# Designing a minibinder against a Corynebacterium head-to-tail stopper

A tryptophan in a loop near the target's N-terminus is the landmark of this site, which extends across a face of strands to loops bearing proline, histidine and leucine. The target is a head-to-tail stopper from Corynebacterium, possibly just one domain of it, and the binder is a helical protein of 67 residues. All structures here come from models, and the effects on binding are computed from them, not measured.

Target sequence: MIWQTPLRVVKAGREPDPYNPKGGKLTLDPDNGATLQDEEFLVECQPVELAEDTAAGTRVHTRTSWQVITRPGAHIDGLDATDGVLVDGIDGVLEIVGEIGRVNHDRLGHDEFTVTRWEG

Starting binder: MSKIKLTEEQEENLLIVLPTLHKFKYQIENGIYSEFSERIFNEFKKAMLELIDGDEELFEIIFEQYQ

This is the structural model for those sequences.
């Protein structure tokens, strides 16, 4: 079966900040300013590895990440690169790495992006 | 050589999906997540074929031309 992995959007929010009426820093914590949306999107999701460089320029640490893609003709509406996601079968809020690849077309359009663990 | 002339809409649709098809074909050819990549490739190929009346010969010509 393909296109069976549920995904829910976590809209980024702002932590309460007594010195800024519009709120403080961005957060993906639904208990502290972010909003977990109810709508589920069906996707495919595959673990991948992201390499990270140290300050010395040596490639160290392989960071567990996931590639996410929607079916032809589907999009995750309302998702921005500053938002996060919850994916069925993966614990915790995931943050988006880089930009969301979007192909806009009614029958062939889709979204594709990479996510990794959000570290708070 | 293709014997079917594409409409403007068919041509636009084919060009839109080709980058996605080539990405997953590259992954398949290099052994990168090949089972996952093959499933995704086949789904997008299927969607593209529905727009060109299932013409697999035409698909192959266009896919090879826009590498």
């Amino acid at each position: 079966m393909i296109w069976q992995t549920p995904l829910r959007v976590v809209k980024a929010g702002r932590e309460p900040d007594p010195y800024n009426p519009k709120g403080g820093k961005l957060t993906l914590d639904p208990d502290n300013g972010a909003t977990l949306q109810d709508e589920e999107f069906l996707v495919e999701c595959q673990p991948v590895e992201l390499a990270e460089d140290t300050a010395a320029g040596t490639r160290v640490h392989t960071r567990t990440s996931w590639q996410v893609i929607t079916r032809p003709g589907a999009h995750i509406d309302g998702l921005d690169a500053t938002d996060g996601v919850l994916v069925d079968g993966i614990d915790g809020v995931l943050e988006i790495v880089g930009e969301i690849g979007r192909v806009n077309h009614d029958r062939l359009g889709h979204d594709e992006f990479t996510v990794t663990r959000w570290e708070g | 050589m293709s014997k079917i002339k594409l409409t403007e809409e068919q041509e636009e649709n084919l060009l839109i999906v080709l980058p996605t098809l080539h990405k997953f074909k590259y992954q398949i050819e290099n052994g990168i997540y090949s089972e996952f990549s093959e499933r995704i490739f086949n789904e997008f190929k299927k969607a593209m074929l529905e727009l060109i009346d299932g013409d697999e010969e035409l698909f192959e010509i266009i896919f090879e031309q826009y590498q």

Every edit is made in the binder. Each mutant is built on, and compared with, the working design, meaning the best one so far.

## Helix 2 and its neighbours

Q: What does p.Glu43Leu, in helix 2, do?

A: It is predicted to impair binding severely and is discarded. Binder Glu43 rests against target Ile2 and Trp3 and hydrogen-bonds to the tryptophan. Leucine's side chain cannot make that bond, which may be why no reliable complex emerges.

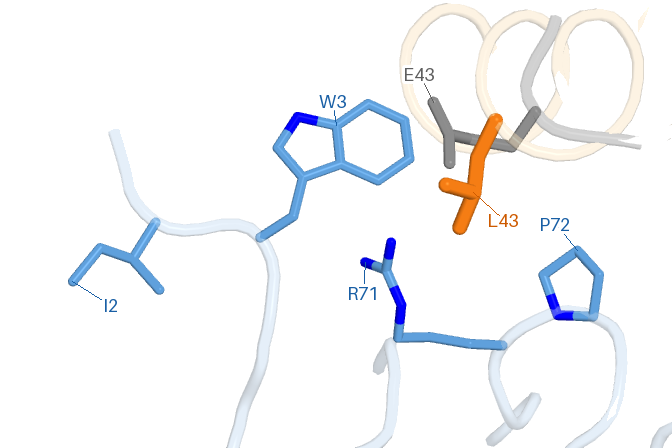
The p.Glu43Leu edit by target Ile2 and Trp3, with the old side chain gray, the new one orange and target residues blue. In every panel, a dashed line is a polar contact in that particular model; some don't hold up in repeat predictions, and the text doesn't count them.

Q: How does p.Met48Ala, further along helix 2, fare?

A: The modelled interaction gets stronger, and Ala48 enters the working design. Methionine and alanine both merely graze target Leu108, so contacts do not explain the gain. Alanine's preference for helices might contribute.

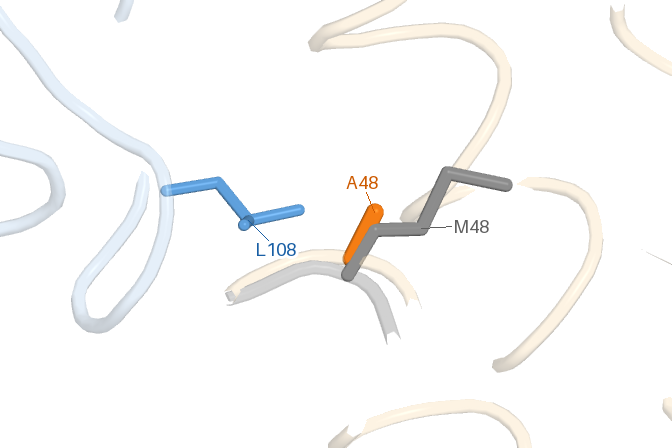
The p.Met48Ala edit near target Leu108.

Q: What follows from p.Phe44Glu in the same helix?

A: The edit is predicted to be very damaging and is dropped. Binder Phe44 nestles among target Trp3, Ile69, Pro72 and His110, whereas the mutant has no dependable placement. Glutamate probably sacrifices the ring's packing while pushing a charge into largely nonpolar surroundings.

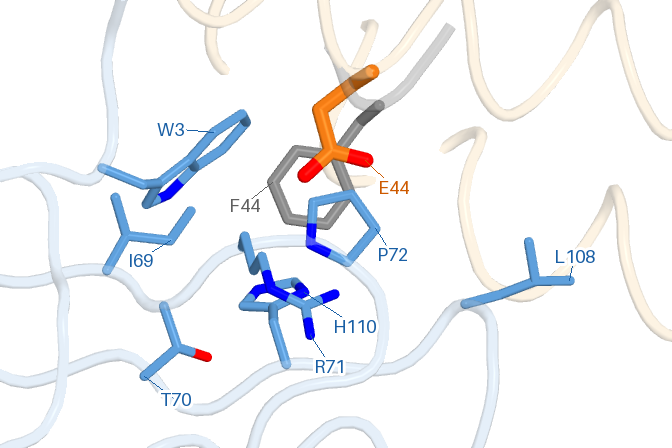
The p.Phe44Glu edit amid target Trp3, Ile69, Pro72 and His110.

Q: What is the effect of p.Tyr33His, in the loop before helix 2?

A: It is predicted to be tolerated, without a gain, so tyrosine stays. Both rings lie against target Gln46 and Val48. Tyrosine hydrogen-bonds to the backbone of target Glu49 and histidine to target Gln46, apparently an even exchange.

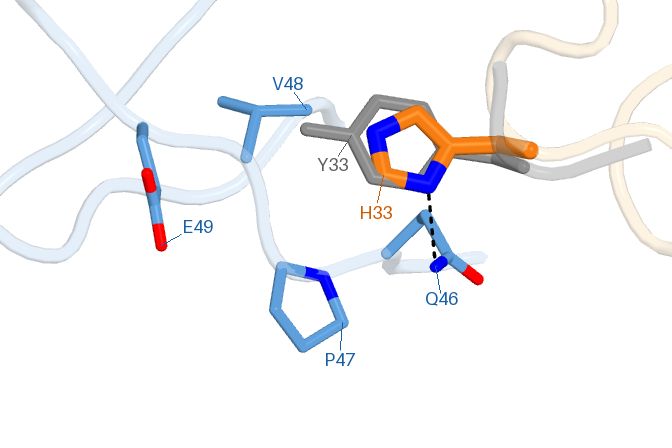
The p.Tyr33His edit beside target Gln46, Val48 and Glu49.

Q: How does p.Ile40Gln + p.Glu43Phe compare?

A: The modelled interaction gets much weaker, and neither edit is kept. Binder Ile40 sits against target Trp3, Glu44 and Ile69. Glutamine makes that spot polar, while phenylalanine at 43 cannot keep the hydrogen bond to target Trp3. The mutant's position is uncertain, and either edit could be responsible.

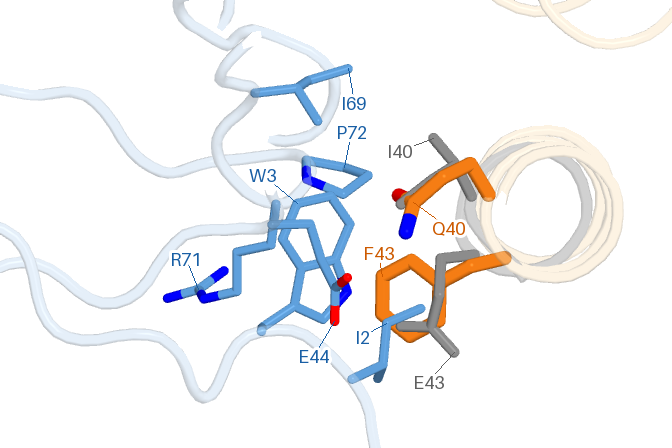
The p.Ile40Gln + p.Glu43Phe edits near target Ile2, Trp3, Glu44 and Ile69.

Q: And p.Phe24Ala + p.Ile40Leu?

A: The pair is predicted to diminish binding sharply and is set aside. In helix 1, binder Phe24 covers target Gln67 and Ile69, which alanine is probably too short to reach. Leucine keeps position 40 hydrophobic but branches differently. With no trustworthy complex, lost bulk cannot be separated from altered shape.

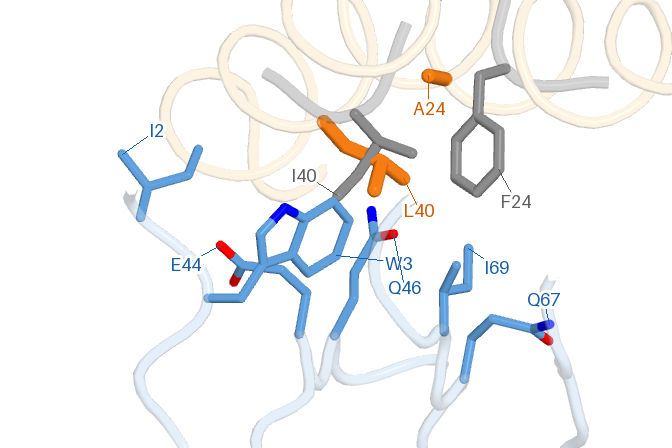
The p.Phe24Ala + p.Ile40Leu edits facing target Trp3, Gln67 and Ile69.

Q: What happens with p.Phe44Leu?

A: It is predicted to impair binding greatly, so phenylalanine remains. The model cannot place this mutant with confidence. Since leucine is also hydrophobic, the hollow between target Trp3, Ile69, Pro72 and His110 seems to need the reach or flatness of a ring.

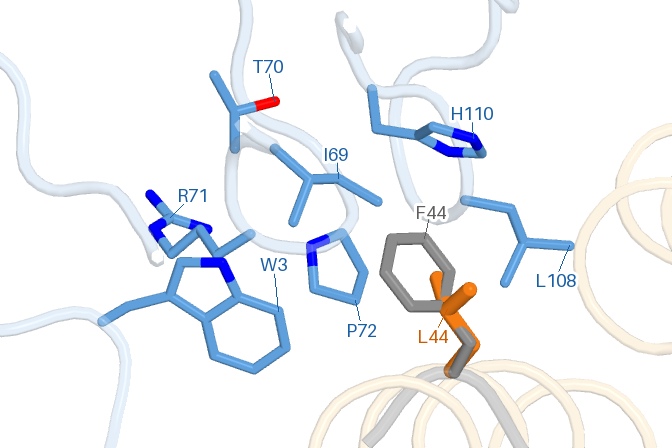
The p.Phe44Leu edit among target Trp3, Ile69, Pro72 and His110.

## Across helices 1 and 2

Q: What comes of p.Asn13Asp + p.Phe36Trp?

A: Together they are predicted to boost binding, and both are carried forward. In helix 1, Asp13 keeps asparagine's packing and hydrogen bond with target His105. In helix 2, Trp36 retains phenylalanine's contacts with target Glu44 and Gln46, extends to target Gln67 and Ile69, and hydrogen-bonds to that glutamate.

Meanwhile, binder Arg39 loses its salt bridge to target Glu44, and binder Tyr33 its bond to the target Glu49 backbone. The broader ring and its NH donor plausibly outweigh these losses, but the aspartate's charge could also help.

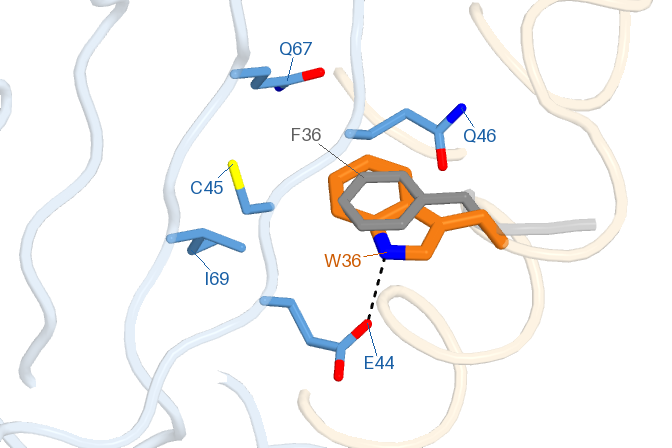
The p.Phe36Trp edit against target Glu44, Gln46, Gln67 and Ile69.

Q: Where does p.Glu43Lys + p.Leu51Met lead?

A: The modelled interaction gets far weaker, and the pair is rejected. Lys43 still touches target Ile2 and Trp3 but loses the hydrogen bond, since lysine cannot accept one from the indole NH. Met51, like leucine, lies against target Arg107 and Leu108. Position 43 is the likelier cause, though the two are not separated.

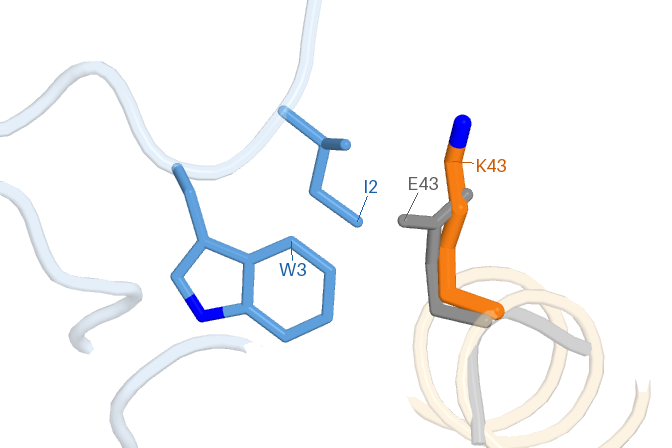
The p.Glu43Lys edit beside target Ile2 and Trp3.

Q: What about p.Met1Leu + p.Val17Ile?

A: This mutant is predicted to improve binding and becomes the working design. Binder residue 1 has no lasting target contact in either form. In helix 1, isoleucine meets target Leu108 just as valine does. Its extra carbon may make a snugger hydrophobic fit, but neither edit is tested alone.

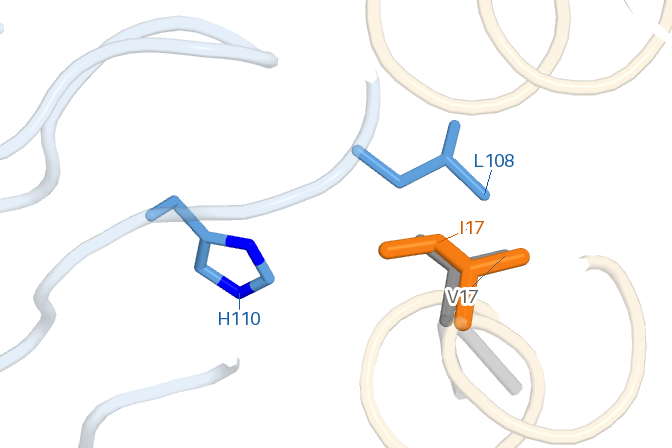
The p.Val17Ile edit near target Leu108 and His110.

Q: How does p.Ile16Leu + p.Ala48Ile turn out?

A: It is predicted to be damaging and is not retained. Ile16 in binder helix 1 leans on target His105, whereas leucine only brushes target Val103, Asn104 and His105. Ile48, like alanine, hardly reaches target Leu108. Binder Tyr33 gains a hydrogen bond to the target Pro47 backbone, but binder Phe44 loses contact with target Trp3. Either edit may shift the binder into a looser fit.

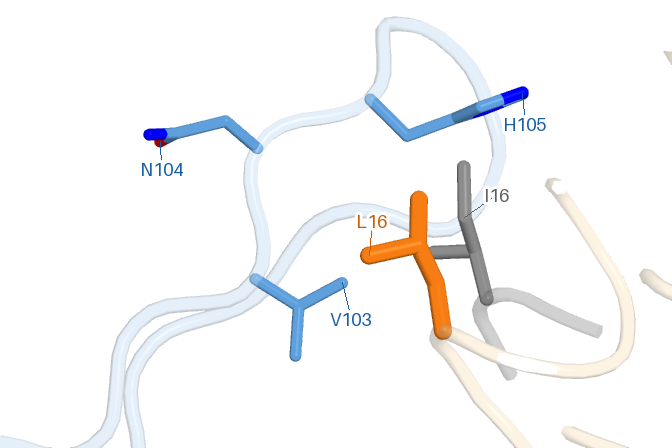
The p.Ile16Leu edit by target Val103, Asn104 and His105.

## Helix 3

Q: What does p.Glu60Asp do?

A: Predicted binding is essentially unchanged, and glutamate stays. Neither residue makes sustained contact with the target, and shortening the side chain preserves its charge, so a neutral result is reasonable.

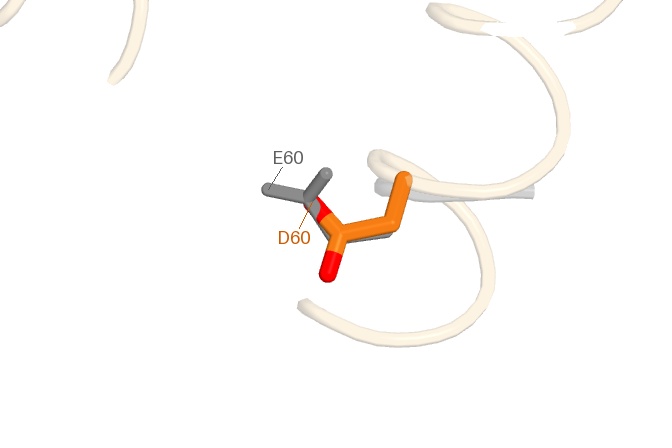
The p.Glu60Asp edit, with no target residue close enough to draw.

Q: And p.Leu58Ala?

A: It is predicted to be advantageous and joins the working design. Neither leucine nor alanine here engages the target consistently, so contacts offer no explanation. An indirect effect through the binder's own fold is possible.

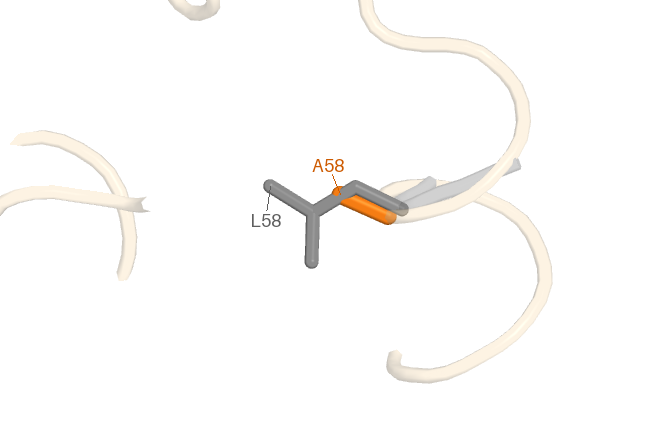
The p.Leu58Ala edit, with no target residue near enough to show.

## The strands and their flanking loops

Q: How does p.Lys23His, in helix 1, fare?

A: The modelled interaction holds about level, and lysine is retained. Binder Lys23 lies against target Glu112 and forms a salt bridge with it, while histidine only skims target Gln67 and Glu112. The bridge appears dispensable, perhaps because water competes for both charges.

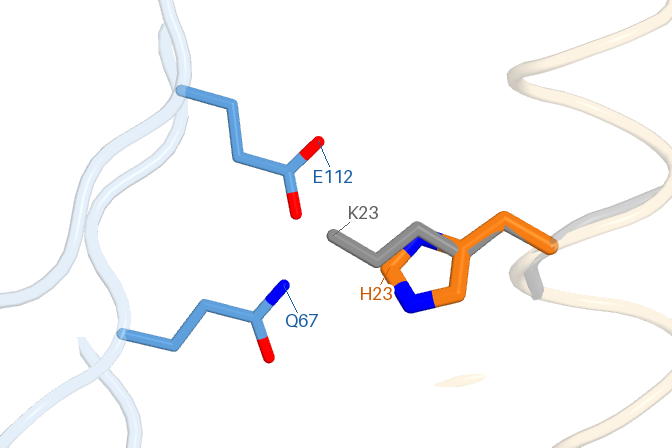
The p.Lys23His edit near target Gln67 and Glu112.

Q: What results from p.Leu51Phe, in helix 2?

A: It is predicted to diminish binding, so leucine stays. Binder Leu51 fits against target Arg107 and Leu108. Phenylalanine keeps the arginine contact but trades target Leu108 for His105, suggesting that the rigid ring suits this loop less well than an aliphatic chain.

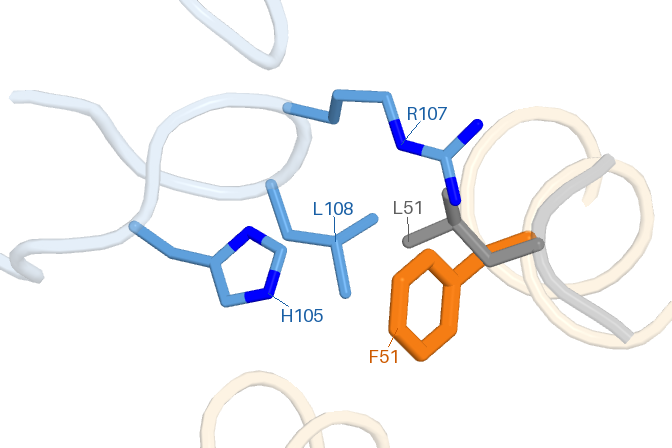
The p.Leu51Phe edit beside target His105, Arg107 and Leu108.

Q: What is the effect of p.Thr20Gln + p.Phe44Arg?

A: The combination is predicted to be severely damaging and is discarded. Thr20 in binder helix 1 touches and hydrogen-bonds to target His110, a spacing the longer glutamine may not match. Arginine brings charge to the mostly nonpolar seat of binder Phe44. No credible complex emerges. The other substitutions at 44 suggest that arginine could suffice, leaving glutamine's effect unknown.

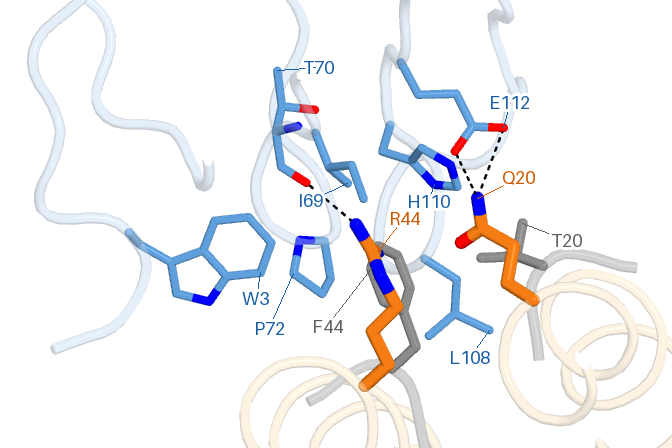
The p.Thr20Gln + p.Phe44Arg edits around target Trp3, Ile69, Pro72 and His110.

Q: What does p.Phe44Leu do in the present working design?

A: The modelled interaction gets weaker, though less drastically than before, and phenylalanine stays. This time the mutant can be placed: leucine keeps target Pro72 but loses target Trp3, Ile69 and His110. Binder Glu43 also loses its hydrogen bond to target Trp3, so the ring may help position its neighbour.

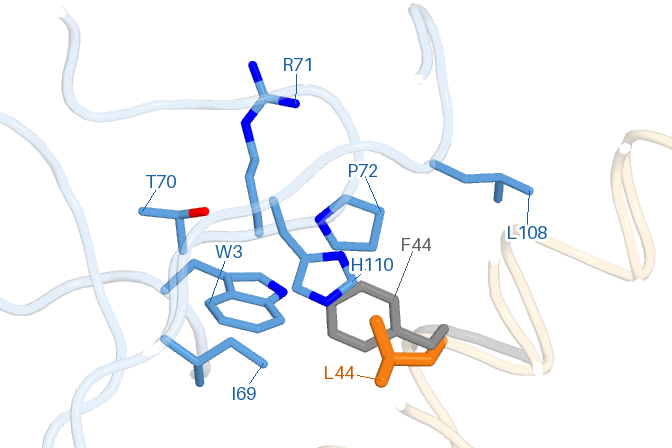
The p.Phe44Leu edit with target Trp3, Ile69, Pro72 and His110.

Q: How does p.Phe24Arg + p.Tyr33Glu compare?

A: The pair is predicted to be tolerated but offers no advantage and is not adopted. Binder Phe24 now rests only on target Ile69, and arginine swaps that contact for a salt bridge to target Glu112. Glu33 gives up target Val48 but stays against target Gln46 and hydrogen-bonds to it. New polar contacts may offset lost packing, or one edit may mask the other.

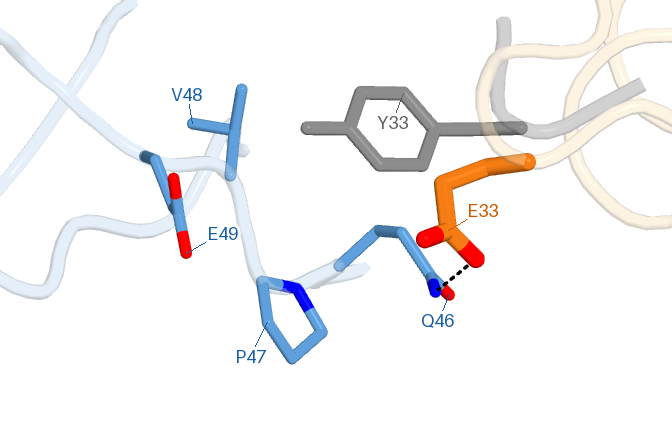
The p.Tyr33Glu edit beside target Gln46 and Val48.

Q: What happens with p.Phe24Asn + p.Glu43His?

A: This mutant is predicted to impair binding and is not kept. Asn24 loses phenylalanine's contact with target Ile69 and finds no stable replacement. His43 preserves the packing on target Ile2 and Trp3 and the hydrogen bond to Trp3. That points toward position 24, although losing the charge at 43 may also matter.

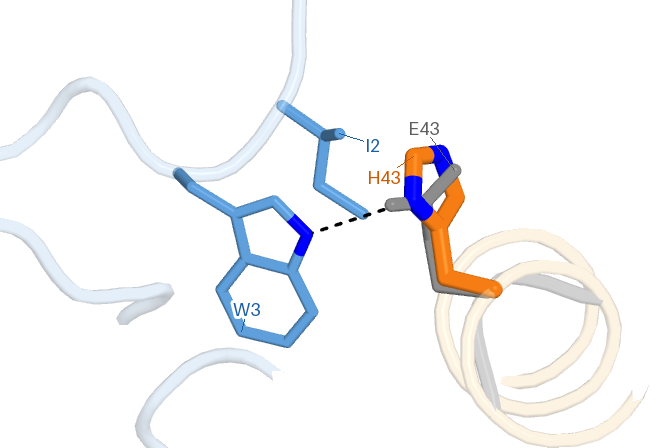
The p.Glu43His edit next to target Ile2 and Trp3.

## The complete interface

The best design carries p.Met1Leu + p.Asn13Asp + p.Val17Ile + p.Phe36Trp + p.Met48Ala + p.Leu58Ala. It is predicted to bind far better than the starting binder, and its interface is modelled with confidence. That interface also includes a salt bridge from binder Glu50 to target Arg107.

Final binder: LSKIKLTEEQEEDLLIILPTLHKFKYQIENGIYSEWSERIFNEFKKAALELIDGDEEAFEIIFEQYQ

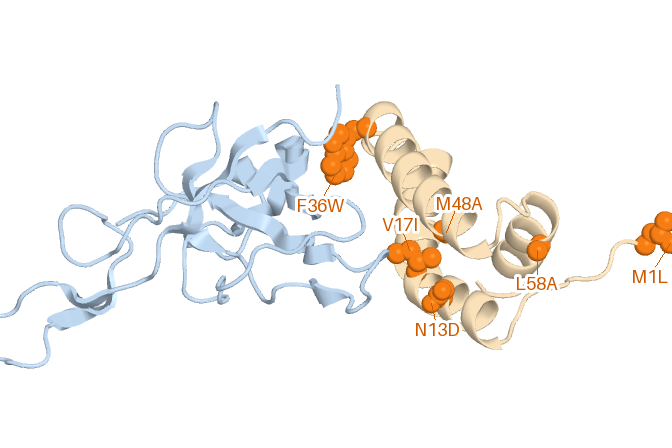
The whole final complex, with the target pale blue, the binder pale orange and side chains that differ from the start as orange spheres.

## What this target wants from a binder

The predictions favor a helix 2 fitted closely around target Trp3 and Ile69. The clearest requirement is phenylalanine at binder position 44, where leucine and charged residues fare poorly. Position 43 appears to need a hydrogen-bond partner for target Trp3, preferably glutamate. Isoleucine at 40 and tryptophan at 36 extend the packing over the strands, though both are judged only from paired edits.

Along the target's His105 to His110 stretch, the favored binder has Asp13 and Thr20 for hydrogen bonds and Ile16, Ile17 and Leu51 for aliphatic packing, again largely on paired evidence. Binder positions 23 and 33 accept some polar alternatives, and 24 seems to suit a side chain long enough to reach the target. Alanine is favored at 48 and 58, for reasons the contacts do not reveal.

The predictions argue against losing the ring at 44, losing the hydrogen bond at 43, enlarging 51 to phenylalanine, and assuming that hydrophobic side chains are interchangeable.